The target is a bacterial PIN domain-containing protein.

Target sequence: MNLLLDTHALIWAANEPEKLPSAVRSAIEDPDNHIWISAVSAIEVAIKFRIGKLEGADELAKRFETVIAGFGFDQLPISVAHASLAGLLPFDHRDPFDRILIAQSQIEQYALVSNEKLFDQLGVIRFW

Starting binder sequence: MSERERELVAELRRIYLELGRLGSSLSAFLRSKSPESLEVLEDDVEAMAAILRQARERARRRQ

All structures and binding outcomes here are computed predictions, and none has been measured.

The starting binder has no reliable pose on the target, so its contacts are unknown. What does V to I at position 9, in its first helix, do?

Prediction: The mutation is expected to make little difference, and the start remains the incumbent. The pose is still uncertain, so one extra methylene group seems too little to settle it.

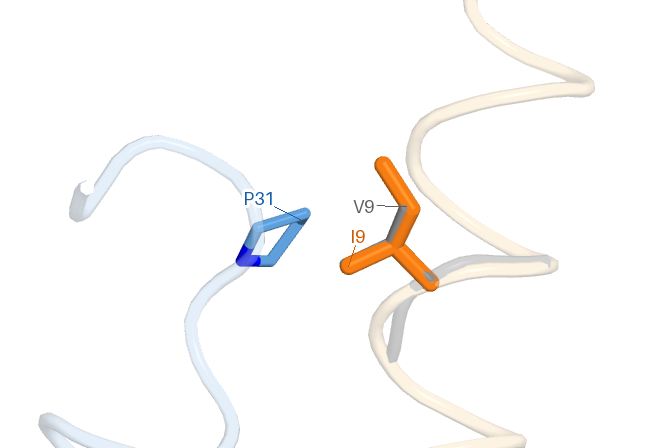
V to I at binder position 9 is shown near target P31, with the old side chain gray, the new one orange and the target blue. The close-ups each come from a single predicted structure, whose polar contacts are dashed; some don't hold up in repeat predictions, and the text doesn't count them.

What happens with R to F at position 6, R to H at position 14 and R to K at position 21, all first-helix sites without known partners?

Prediction: This candidate is expected to hurt and is dropped. It gives up positive charge, which may matter, but it has no dependable pose to explain the loss.

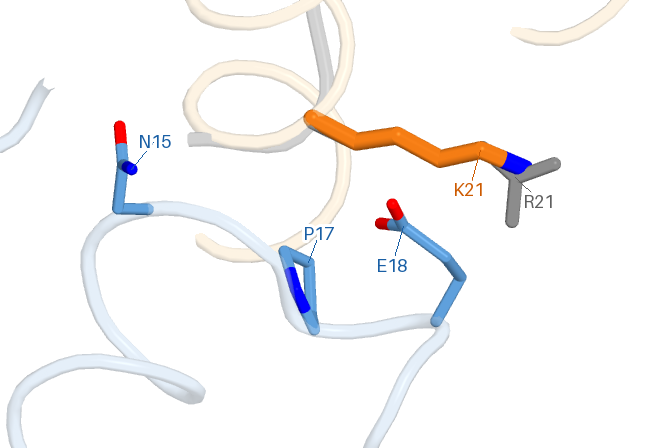
R to K at binder position 21 is shown with target N15, P17 and E18.

Binder Y16, also in the first helix, has no assignable contacts. How does Y to I at position 16 fare?

Prediction: The swap is expected to hurt, so Y16 stays. The binder's placement remains unresolved, but this lone mutation suggests that tyrosine offers something a smaller, branched side chain cannot.

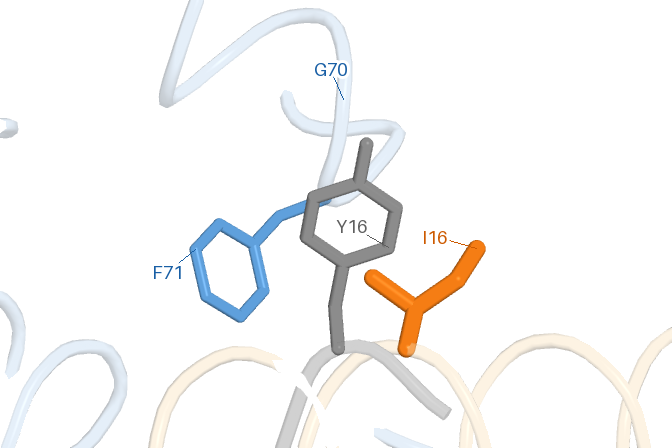
Y to I at binder position 16 appears beside target G70 and F71.

With the first helix still unplaced, what follows from R to M at position 13, Y to F at position 16 and G to H at position 20?

Prediction: Together they are expected to hurt, and none is kept. A charge and a hydroxyl disappear while bulk is added, and no trustworthy pose shows which change matters.

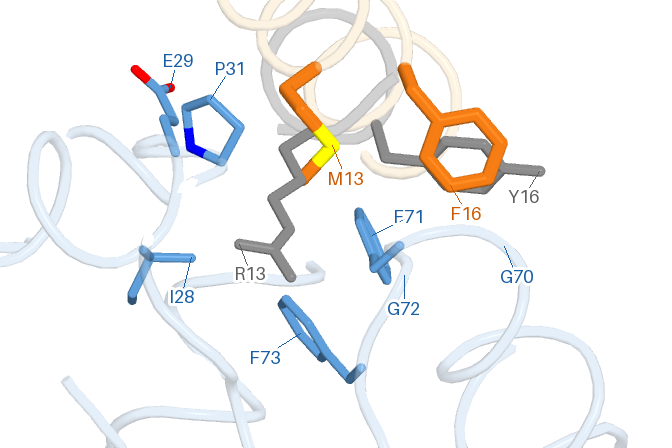
R to M at binder position 13 and Y to F at position 16 are drawn with target I28, E29, P31 and G70 through F73.

Binder E18 is a first-helix acid with no known partner. What comes of E to Q at position 18?

Prediction: Essentially no change is expected, and the incumbent stands. Removing this negative charge is not enough to give a clear pose.

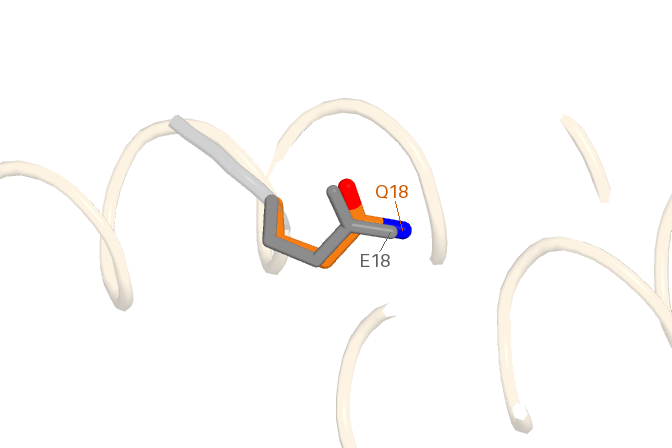
E to Q at binder position 18 is shown, with no target residue near enough to draw.

Consider M to V at position 1, at the binder's tip, with R to L at position 14 and L to I at position 17 in the first helix. None of the old residues has established contacts. What is the effect?

Prediction: The combination is expected to hurt and is set aside. Its placement is too uncertain for contacts to supply a reason.

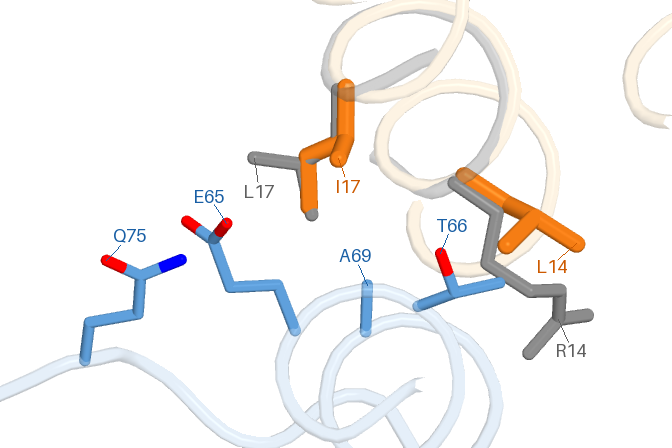
L to I at binder position 17 and R to L at position 14 are shown with target E65, T66, A69 and Q75, the old binder overlaid on the new pose.

What if R to F at position 6 and R to H at position 14 come with S to H at position 24, another first-helix site without defined contacts?

Prediction: These too are expected to hurt, and the start is retained. No firm pose emerges. The mutations at 6 and 14 have now appeared together in two losses, which casts suspicion on them without isolating either.

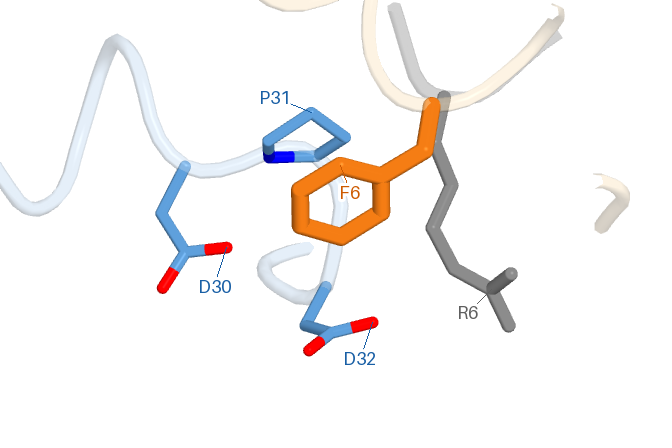
R to F at binder position 6 is drawn beside target D30, P31 and D32.

How does the unplaced binder respond to V to I at position 9 and L to K at position 12 in the first helix, plus R to Y at position 62 in the second?

Prediction: This set is expected to help, and it becomes the incumbent. A credible pose appears, in which binder I9 rests on target P31, binder K12 grazes target A69, G70 and G72, and binder Y62 makes no lasting contact. I9 did little alone, so the gain probably needs at least one of the other mutations, though these light contacts hardly explain it.

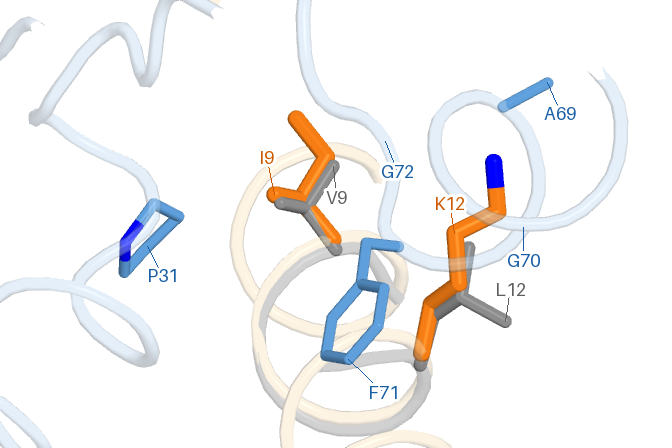
L to K at binder position 12 and V to I at position 9 are shown with target P31 and A69 through G72.

Binder R13, in the first helix, hydrogen-bonds to the backbone of target I28, D30, N33, F71 and G72 and lies against E29. What does R to E at position 13 do?

Prediction: It is expected to hurt badly, so R13 stays. The binder loses its defined pose. Arginine can donate hydrogen bonds to backbone carbonyls left exposed where target helices give way to loops. Glutamate cannot, and its negative charge is probably unwelcome there.

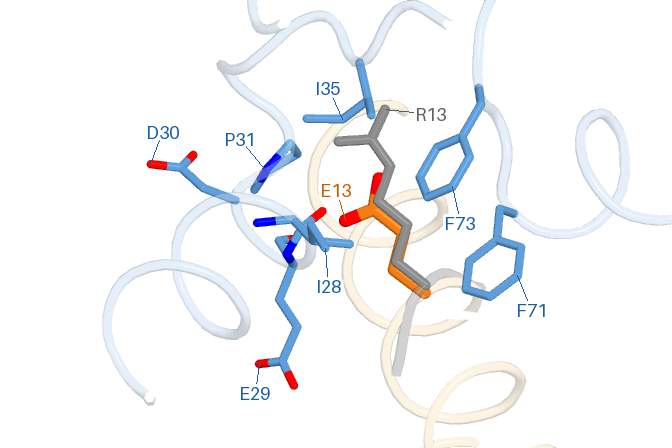
R to E at binder position 13 is overlaid on the incumbent's pose, among target I28 through P31, I35, F71 and F73.

Binder L19 sits in the first helix without consistently touching the target. What about L to K at position 19?

Prediction: Lysine is expected to help and is carried forward. It forms a salt bridge with target E59, so the likely gain is a charge pair where leucine had no partner.

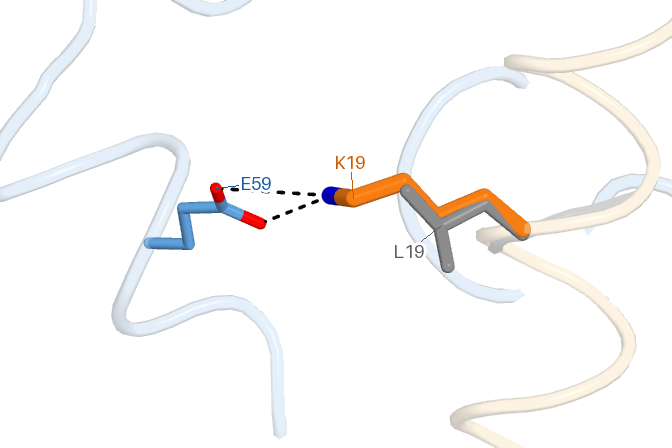
L to K at binder position 19 is shown with target E59.

In the incumbent, K12 hydrogen-bonds to the backbone of target A69, R13 holds its backbone site, and L17 nestles against target A13, I28, E29 and F71. What results from K to L at position 12, R to E at position 13 and L to A at position 17?

Prediction: The candidate is expected to hurt severely and is discarded. No reliable pose survives. E13 alone caused a similar collapse, so the cost of losing the lysine's hydrogen bond or the leucine's nonpolar bulk cannot be read from this result.

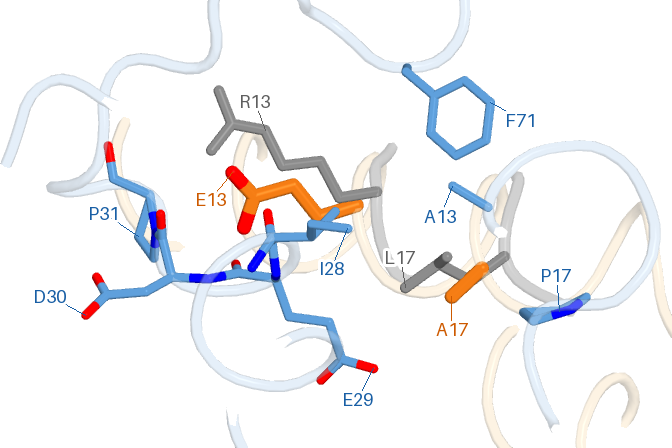
R to E at binder position 13 and L to A at position 17 are overlaid on the incumbent's pose, near target A13, P17, I28 through P31 and F71.

Along the binder's first helix, R6 touches target P31 and pairs with D32, R14 leans on target E29, and R21 meets target P17. How do R to M at position 6, R to F at position 14 and R to Y at position 21 fare?

Prediction: They are expected to hurt a great deal, and the arginines remain. The pose becomes uncertain even with binder R13 intact. Stripping so much positive charge from a helix facing an acidic surface is a plausible cause, though no single position can be blamed.

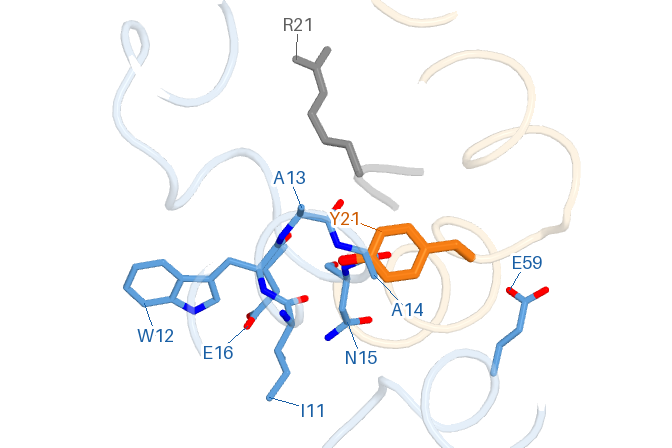
R to Y at binder position 21 is overlaid on the incumbent's pose, with target I11 through E16 and E59.

Farther along that helix, binder S27 has no stable contact. What is the effect of S to R at position 27?

Prediction: This mutation is expected to help, and it joins the incumbent. R27 hydrogen-bonds to the backbone of target N15 and lies against target G56. The longer side chain apparently spans a gap that serine cannot.

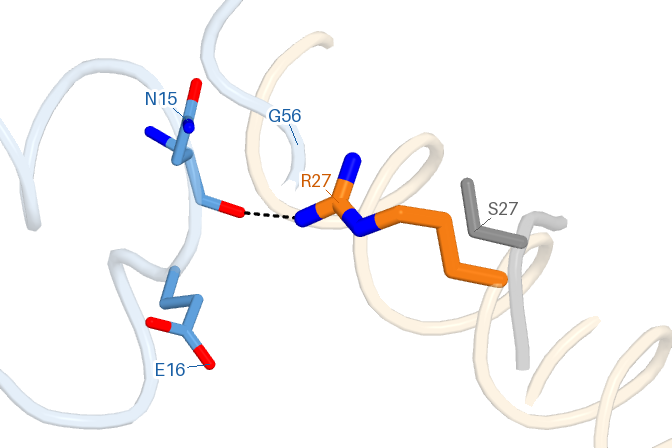
S to R at binder position 27 appears with target N15, E16 and G56.

Binder A10 touches target P31, while binder E18 and L30, in the same helix, have no regular partners on the target. What happens with A to R at position 10, E to Q at position 18 and L to Q at position 30?

Prediction: The trio is expected to help, and all are kept. R10 still rests on target P31, and neither glutamine gains a steady contact, so the contacts leave the gain unexplained. A more positive net charge may suit this acidic site, although Q18 alone made little difference in the starting binder.

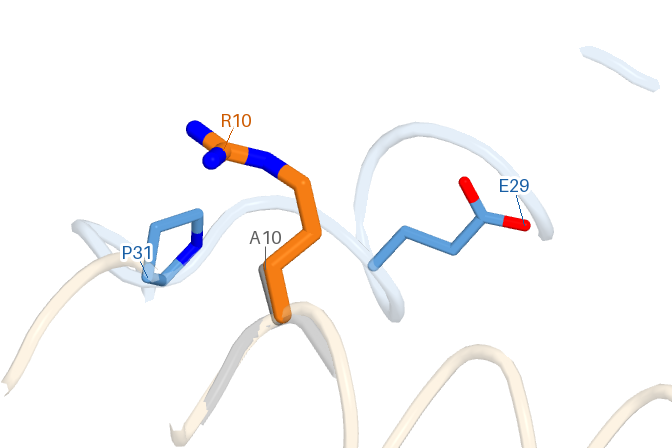
A to R at binder position 10 is drawn with target E29 and P31.

Binder R13 grips the target backbone, Y16 covers target G70 and F71, and K19 pairs with target E59. What follows from R to F at position 13, Y to D at position 16 and K to M at position 19?

Prediction: This is expected to hurt heavily, leaving the incumbent in place. The binder can no longer be placed with confidence. Phenylalanine cannot supply arginine's hydrogen bonds, aspartate lacks a ring for packing, and methionine cannot form a salt bridge, so each may contribute.

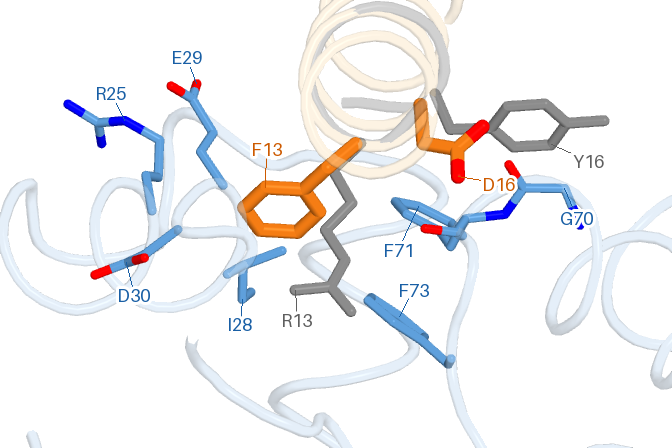
R to F at binder position 13 and Y to D at position 16 are overlaid on the incumbent's pose, with target R25, I28 through D30, G70, F71 and F73.

Binder R21 now lies against target P17 and E18, forming a salt bridge with the latter, while binder R13 and Y16 keep their partners. What about R to Y at position 13, Y to V at position 16 and R to H at position 21?

Prediction: These mutations are expected to hurt greatly and are not adopted. Again there is no dependable pose. Tyrosine's hydroxyl is probably a poor substitute for a guanidinium group, valine offers less surface, and mostly neutral histidine is a weak partner for an acid. Their shares of the loss cannot be separated.

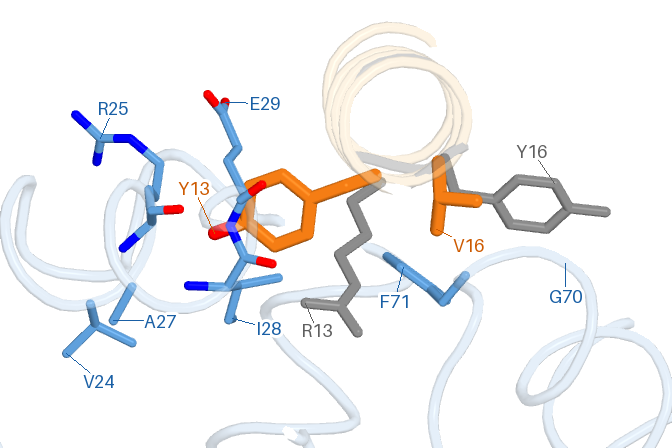
R to Y at binder position 13 and Y to V at position 16 are overlaid on the incumbent's pose, with target V24, R25, A27 through E29, G70 and F71.

Binder R6 and R10 both touch target P31, R6 also pairs with target D32, and binder Y16 sits on target G70 and F71. How do R to T at position 6, R to K at position 10 and Y to R at position 16 turn out?

Prediction: On balance they are expected to hurt, and the incumbent holds. Binder T6 and K10 still meet target P31, but the bridge to D32 is gone. Binder R16 keeps the contacts with target G70 and F71 and adds a salt bridge to E59. That acid already has a partner in the incumbent's K19, so the new pair may not repay the loss of the D32 bridge and the aromatic ring.

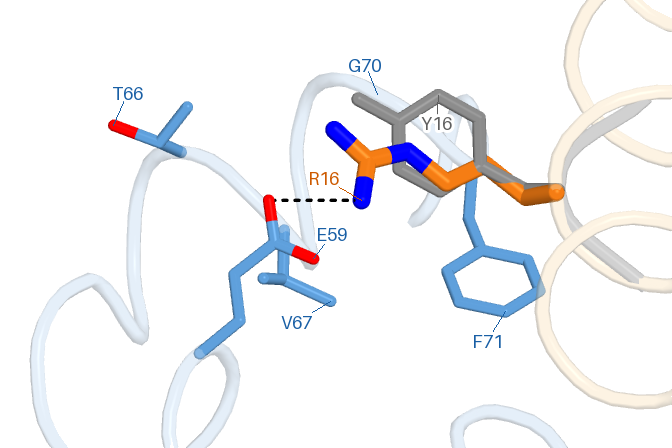
Y to R at binder position 16 is shown with target E59, T66, V67, G70 and F71.

The best design overall carries I9, R10, K12, Q18, K19, R27, Q30 and Y62 in place of the starting residues. Together these mutations are expected to help greatly, and the interface is modelled with confidence.

Final binder sequence: MSERERELIREKRRIYLQKGRLGSSLRAFQRSKSPESLEVLEDDVEAMAAILRQARERARRYQ

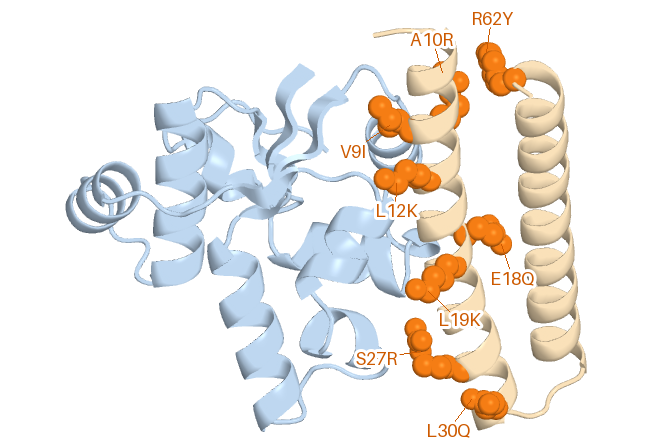
The whole final complex is shown with the target pale blue, the binder pale orange and the side chains that differ from the start as orange spheres.

Against this target, the predictions favor a helix rich in long, positively charged side chains around a small nonpolar patch. The clearest requirement is arginine at binder position 13, hydrogen-bonding to the backbone of target I28, D30, N33, F71 and G72. Nearby, tyrosine suits position 16, over target G70 and F71, and leucine at position 17 fits against target A13, I28, E29 and F71. Every candidate that replaces one of these binder residues is expected to hurt, though only positions 13 and 16 are tested alone.

Around that center, single mutations support lysine at binder position 19, pairing with target E59, and arginine at position 27, reaching the backbone of target N15. The modelled complex also pairs binder R6, R14, R21 and R31 with target D32, E29, E18 and E55, respectively. Binder R6, I9 and R10 gather around target P31, and the small, polar binder S24 touches target E16 and hydrogen-bonds to target E18.

The predictions disfavor an acid at binder position 13, a smaller side chain at 16, and trading several interface arginines for uncharged residues. They favor keeping the center intact and adding basic side chains at idle positions within reach of a target acid or backbone carbonyl.